Researcher: The target is an HMA domain-containing protein, possibly just one domain of it: MDINIEHILLFKTDIRTEGDKRYIGKIMEEYQIDQWTVDLQDIDCVLRIVSPTLKREEVIKLVAQNGYHCEELI

The starting design is an 85-residue minibinder: SNNLSKKDIQELGDVIEELRESAPKAGESKRTVKLFKFLAELFGEHAEEILSSPAELLQIRSELKDAANAGDFDRALQIHADYAQ

The two are predicted to dock like this:
């Protein structure tokens, strides 16, 4: 397994429930994003994606278009 | 050659957990804190795959401990990520 810190994309979201996470999972699958998770126990509801090619702006747009707040975690 | 013991793996895990816990107390960014959380999870899932030799394990632990003692969380992140793959 090859992990580069620069390929780890982190976002603060309002993806807060198991139902929200399941819905986001369908969106991730549709866009062929297979290395992702949401930490529902984190106060920031952190969405984590590992991708060498995906841009942060693309994730923010995708998540917002599907009804959730998403901003880069700094 | 000597194989890794459960104690050796546990001791590295303790250093990793100490870093994860101390970063927010030191005022590190939320991004840095969440990166330590993620890397700690990867270590737990893949420790045996990542740590293929006792000498490498001892080197990682020593380097992480030195970075932690210096308060150098950026260096600790890089050390951890290099060995978490």
């Amino acid at each position: 397994m090859d992990i580069n810190i620069e390929h780890i994309l982190l976002f603060k979201t309002d993806i807060r429930t198991e139902g929200d996470k399941r819905y986001i999972g369908k969106i991730m699958e549709e866009y062929q994003i297979d290395q992702w998770t949401v930490d529902l126990q984190d106060i920031d509801c952190v969405l984590r994606i590992v991708s060498p090619t995906l841009k942060r702006e693309e994730v923010i747009k995708l998540v917002a278009q599907n009804g959730y707040h998403c901003e880069e975690l700094i | 050659s000597n194989n890794l013991s459960k104690k050796d793996i546990q001791e590295l895990g303790d250093v990793i957990e100490e870093l994860r816990e101390s970063a927010p107390k030191a005022g590190e960014s939320k991004r840095t804190v969440k990166l330590f959380k993620f890397l700690a999870e990867l270590f737990g899932e893949h420790a045996e795959e990542i740590l293929s030799s006792p000498a490498e394990l001892l080197q990682i632990r020593s380097e992480l401990k030195d970075a932690a003692n210096a308060g150098d969380f950026d260096r600790a992140l890089q050390i951890h990520a290099d060995y978490a793959q």

Where do they meet?

Modeller: All structures and binding outcomes here are computed predictions, not measurements. The site includes the target's N-terminal stretch, M1 to I5, and its hydrophobic strand residues I8, L10 and V46, along with R48, the acidic loop residues D39, D42 and D44, and the C-terminal L73 and I74. The binder mainly uses helix 2, where L35, F38 and L42 make nonpolar contacts and K30, K34 and K37 pair with the aspartates.

Researcher: Taking that design as the baseline, tell me plainly whether F38G helps or harms binding.

Modeller: It harms predicted binding severely. The binder's ring lies against target I8 and R48, and with glycine there is no reliable placement on the target. Glycine probably empties that space and may also loosen helix 2.

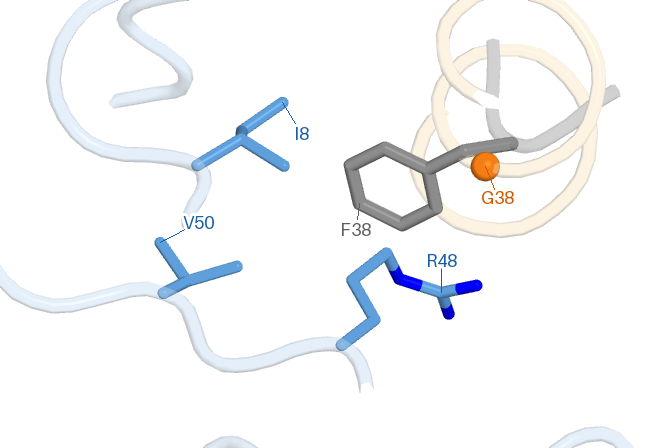
F38G, with the old side chain in gray, the new residue in orange, and target I8, R48 and V50 in blue. The close-ups each come from a single predicted structure, whose polar contacts are dashed; a bond that most other predictions lack is treated as absent in the text.

Researcher: Would H46V be a step backward?

Modeller: Yes, predicted binding worsens. This helix 2 histidine rests on target M1, which valine only grazes. Binder D8 picks up M1, but binder E11 nears the like-charged target D2, and contacts with target L10 and I5 disappear, suggesting a less favorable seating.

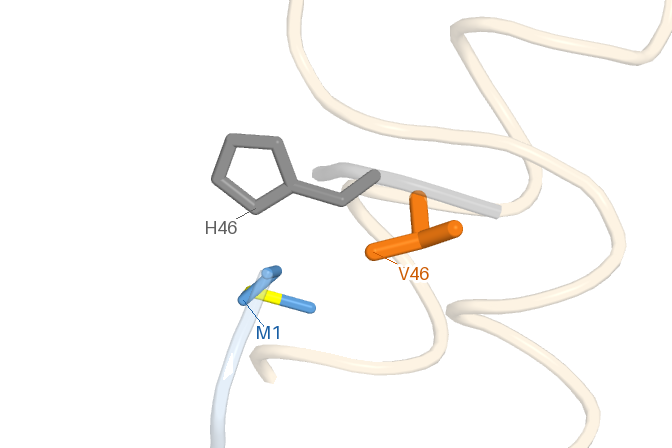
H46V beside target M1.

Researcher: How would binding shift with R31G?

Modeller: Predicted binding would likely weaken. Binder R31, in helix 2, leans on target I74 but sits near the positive target R56. Glycine removes that possible repulsion, yet the complex becomes uncertain, so arginine seems to give more than it costs.

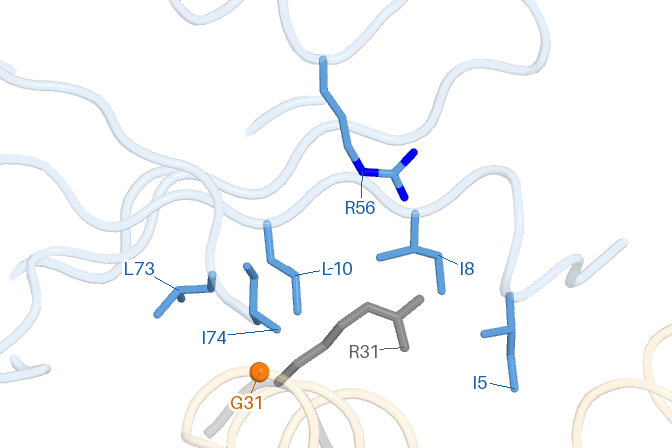
R31G with target I5, I8, L10, R56, L73 and I74.

Researcher: Can R31K be regarded as beneficial?

Modeller: No, it is predicted to be detrimental. Lysine keeps the charge but also leaves the binding arrangement unresolved. Arginine's reach or hydrogen-bonding geometry may be what matters.

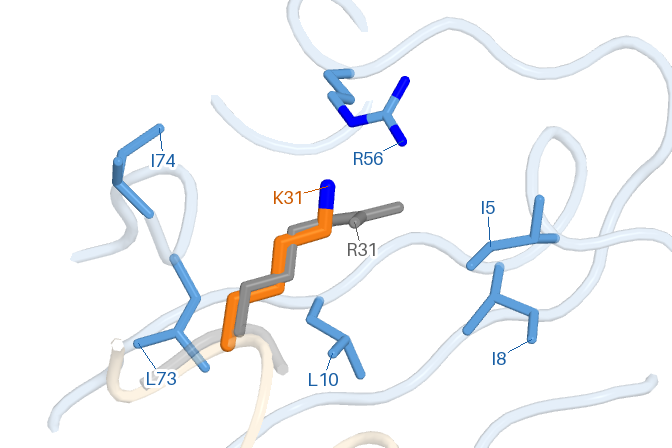
R31K with target I5, I8, L10, R56, L73 and I74.

Researcher: Does E18K help or harm?

Modeller: It harms modelled binding. Binder E18, in helix 1, has no lasting contact with the target, and the variant cannot be placed reliably. The contacts don't explain this result.

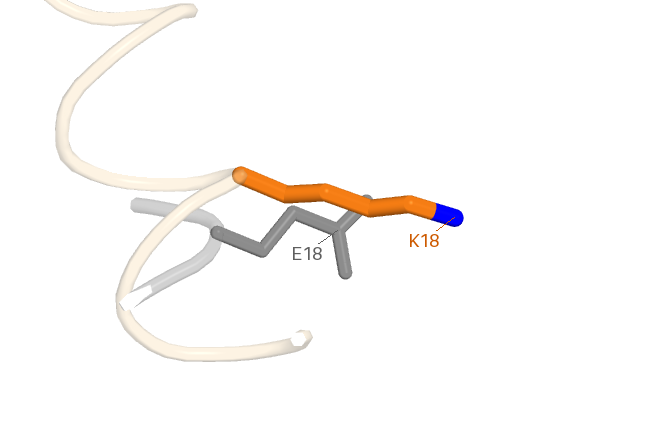
E18K, with no target residue near enough to draw.

Researcher: Would A81N set the binder back?

Modeller: No, it is a predicted step forward and becomes the baseline. In helix 4, alanine touches target I5, whereas asparagine meets target D2 and hydrogen-bonds to the backbone of I3. Binder F73 also gains target I5 and I8, and binder R31 forms a backbone hydrogen bond with target I74, though binder L42 leaves target M1. The benefit may come from this whole adjustment.

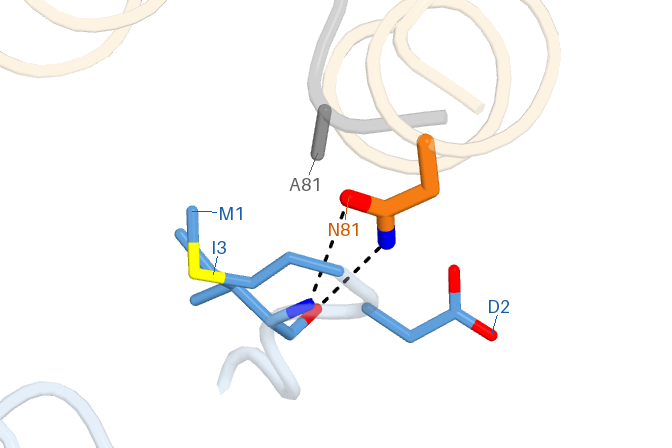
A81N with target M1, D2 and I3, the old binder overlaid on the new pose.

Researcher: How would binding change if the binder took on K37I?

Modeller: It would be expected to weaken sharply. This helix 2 lysine forms a salt bridge with target D39. Isoleucine cannot, and no dependable complex emerges, which suggests the charge pair is an anchor.

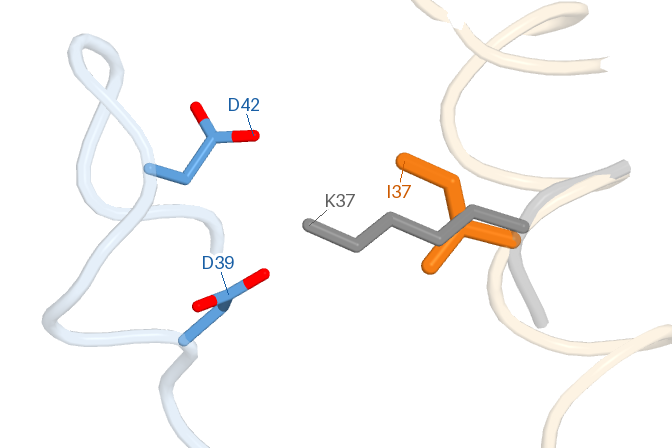
K37I with target D39 and D42.

Researcher: Is N81K beneficial for engaging the target?

Modeller: No, it is computed to be detrimental. Lysine keeps the hydrogen bond to target I3, adds one to N4 and forms a salt bridge with D2. However, binder L77 comes away from target I3 and I5, and that lost nonpolar packing may outweigh the polar gains.

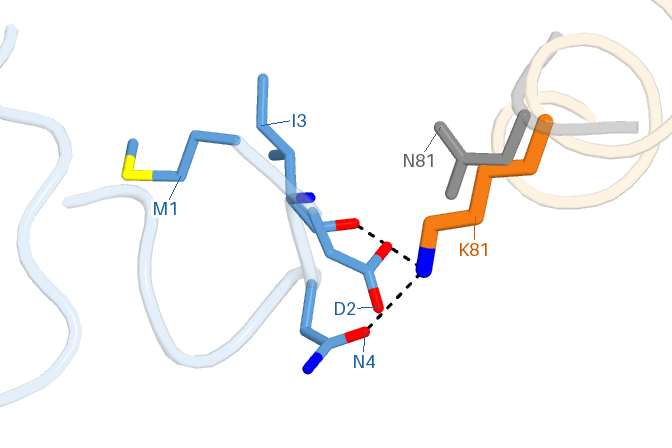
N81K with target M1, D2, I3 and N4.

Researcher: Tell me whether N81H helps or harms.

Modeller: It harms predicted binding greatly, leaving no trustworthy bound structure. The bulkier ring may not fit where asparagine meets target D2 and the I3 backbone.

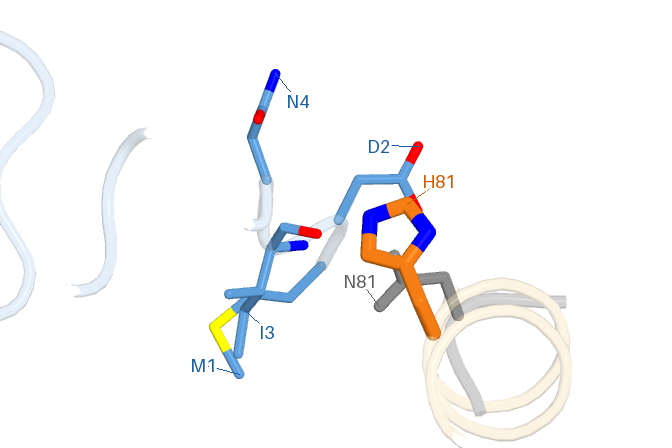
N81H overlaid on the earlier design's pose, with target M1, D2, I3 and N4.

Researcher: Would A84L be a step backward?

Modeller: No, predicted binding improves, so the baseline now carries A81N and A84L. Near the end of helix 4, alanine makes no persistent contact, and leucine only brushes target M1. That explains little, though a larger nonpolar group may suit the target's N-terminus.

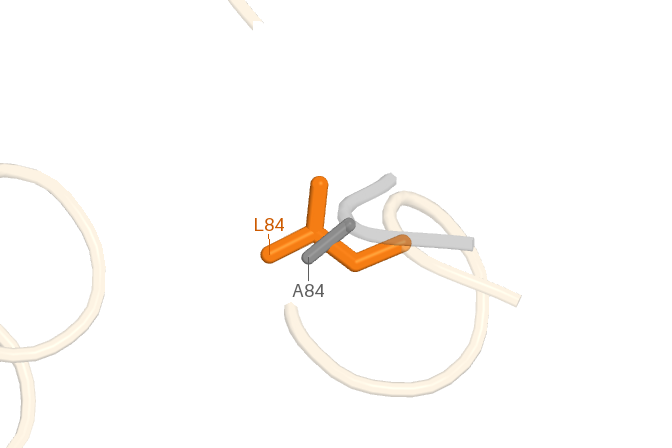
A84L, with no target residue within drawing range.

Researcher: How would binding shift with L35F?

Modeller: Modelled binding would probably weaken. This helix 2 leucine nestles against target I8 and L10. Phenylalanine keeps both and reaches target I5, while binder R31 and E49 gain contacts with target L73 and M1, respectively. These additions don't account for the decline, although the ring could be an awkward fit.

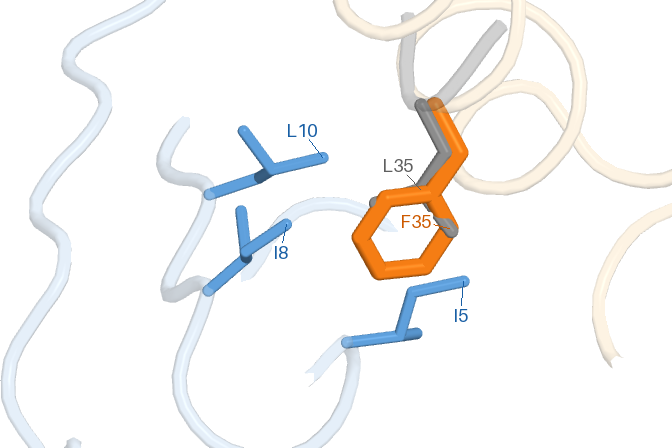
L35F with target I5, I8 and L10.

Researcher: Can F38M be counted as a beneficial substitution?

Modeller: No, it is predicted to be strongly detrimental. In this baseline the ring touches target I3, I8, R48 and V50, while methionine retains only I8 and R48. Binder K34 gains target D44, but binder E41 approaches the like-charged target D39. Together with the glycine trial, this suggests the position needs a broad aromatic surface.

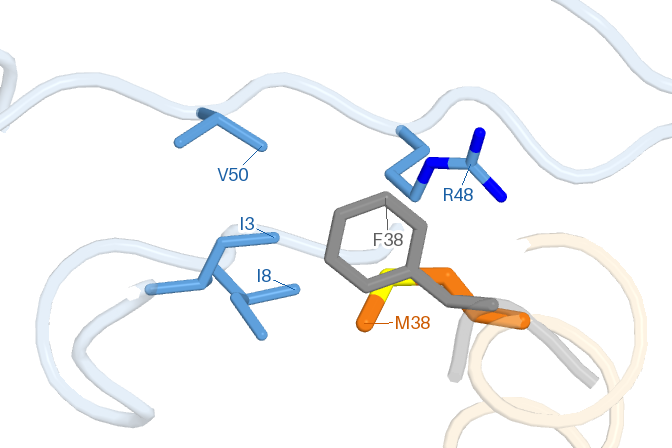
F38M with target I3, I8, R48 and V50.

Researcher: Plainly, does K34V help or harm?

Modeller: Neither, really, in the prediction, so the baseline keeps lysine. Valine at this helix 2 position loses the salt bridge to target D42, keeps V46 and L73, and adds L10. Binder K30 takes up the pairing with D42, which may compensate.

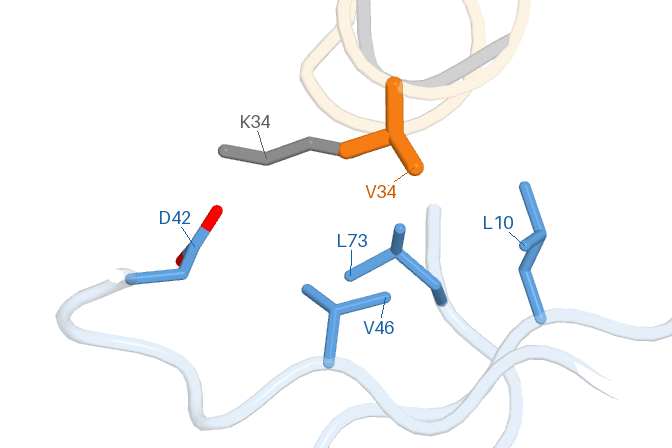
K34V with target L10, D42, V46 and L73.

Researcher: Would S29V be a step backward?

Modeller: Yes, predicted binding worsens greatly. The serine, in the loop before helix 2, only skims target I74, and with valine the binder's placement is uncertain. So faint a contact explains little, but a branched nonpolar residue might disturb the turn into the helix.

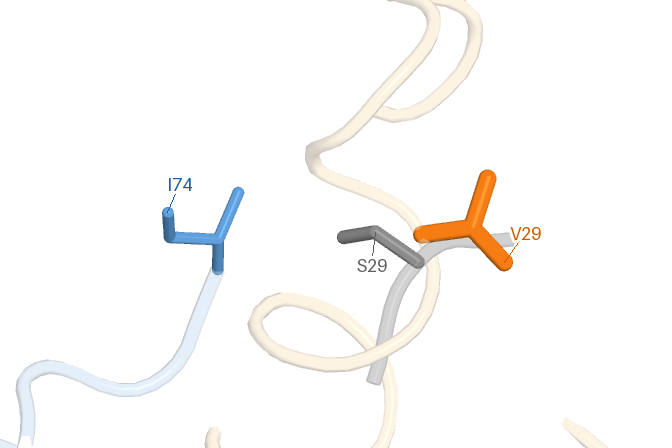
S29V beside target I74.

Researcher: How would binding respond to P24E?

Modeller: It would be expected to strengthen, and the substitution joins the baseline. Neither residue at this helix 1 position holds a contact with the target, so the effect appears indirect. Binder R31 trades target I74 for hydrogen bonds to the backbone of target I5 and I8, and binder K34 settles against target D44. Replacing proline may relax helix 1 and reposition its neighbor.

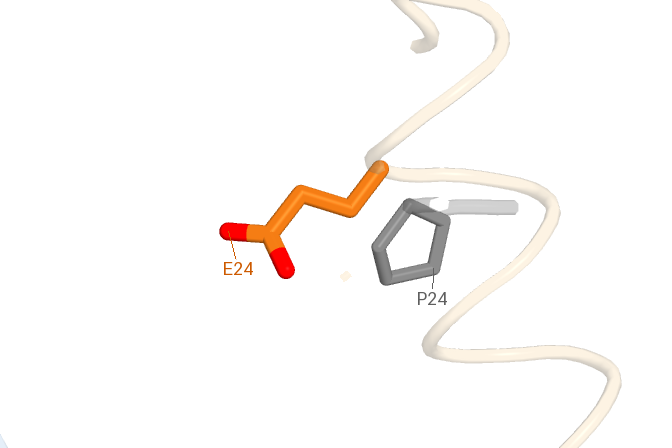
P24E, the old binder overlaid on the new pose, with no target residue close enough to draw.

Researcher: Can I50E be regarded as beneficial?

Modeller: No, it is expected to be very detrimental. This helix 2 isoleucine lies against target M1. Glutamate still touches M1 and hydrogen-bonds to its backbone, but binder E49 loses M1, and binder K34 loses its packing and salt bridge with target D44. A charge seems poorly suited beside that methionine.

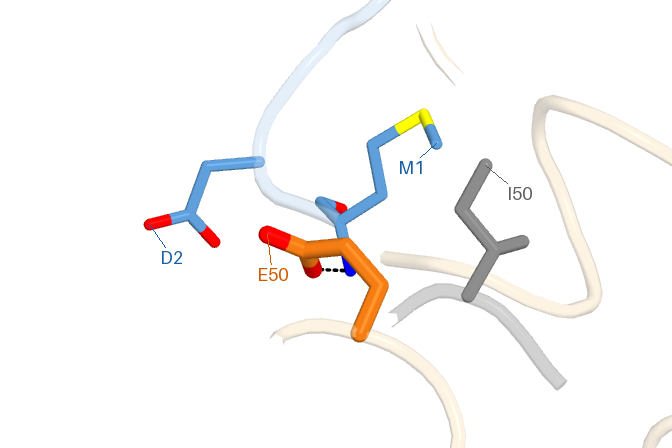
I50E with target M1 and D2.

Researcher: Which design ranks best overall?

Modeller: The one carrying P24E, A81N and A84L, predicted to bind far better than the start, with a confidently modelled interface: SNNLSKKDIQELGDVIEELRESAEKAGESKRTVKLFKFLAELFGEHAEEILSSPAELLQIRSELKDAANAGDFDRALQIHNDYLQ

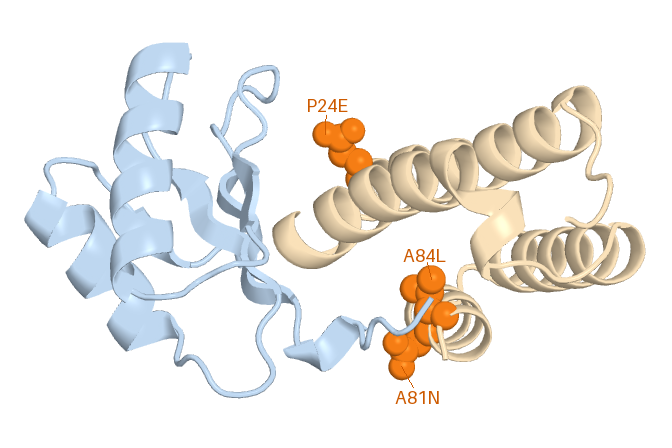
The whole final complex, with the target pale blue, the binder pale orange and side chains that differ from the start as orange spheres.

Researcher: What does this target want from a binder?

Modeller: The predictions favor a helix with well-fitted nonpolar side chains flanked by positive charges. On the binder, that means aromatic F38 against target I8 and R48, leucine at 35 against target I5, I8 and L10, and H46 and nonpolar I50 around target M1. Binder K30, K34 and K37 face the target's aspartates, where K37 appears important and position 34 tolerates valine. Position 31 prefers arginine, which can hydrogen-bond to the target's backbone.

In helix 4, the predictions favor a compact amide at 81 and leucine at 84, which in the final model lie against target I5 and I3, respectively, and hydrogen-bond to their backbones. Elsewhere on the binder, they favor glutamate at 18 and 24 and serine at 29. The predictions argue against shrinking F38, enlarging L35 or N81, making K37 nonpolar or making I50 acidic, and against assuming that extra contacts improve predicted binding.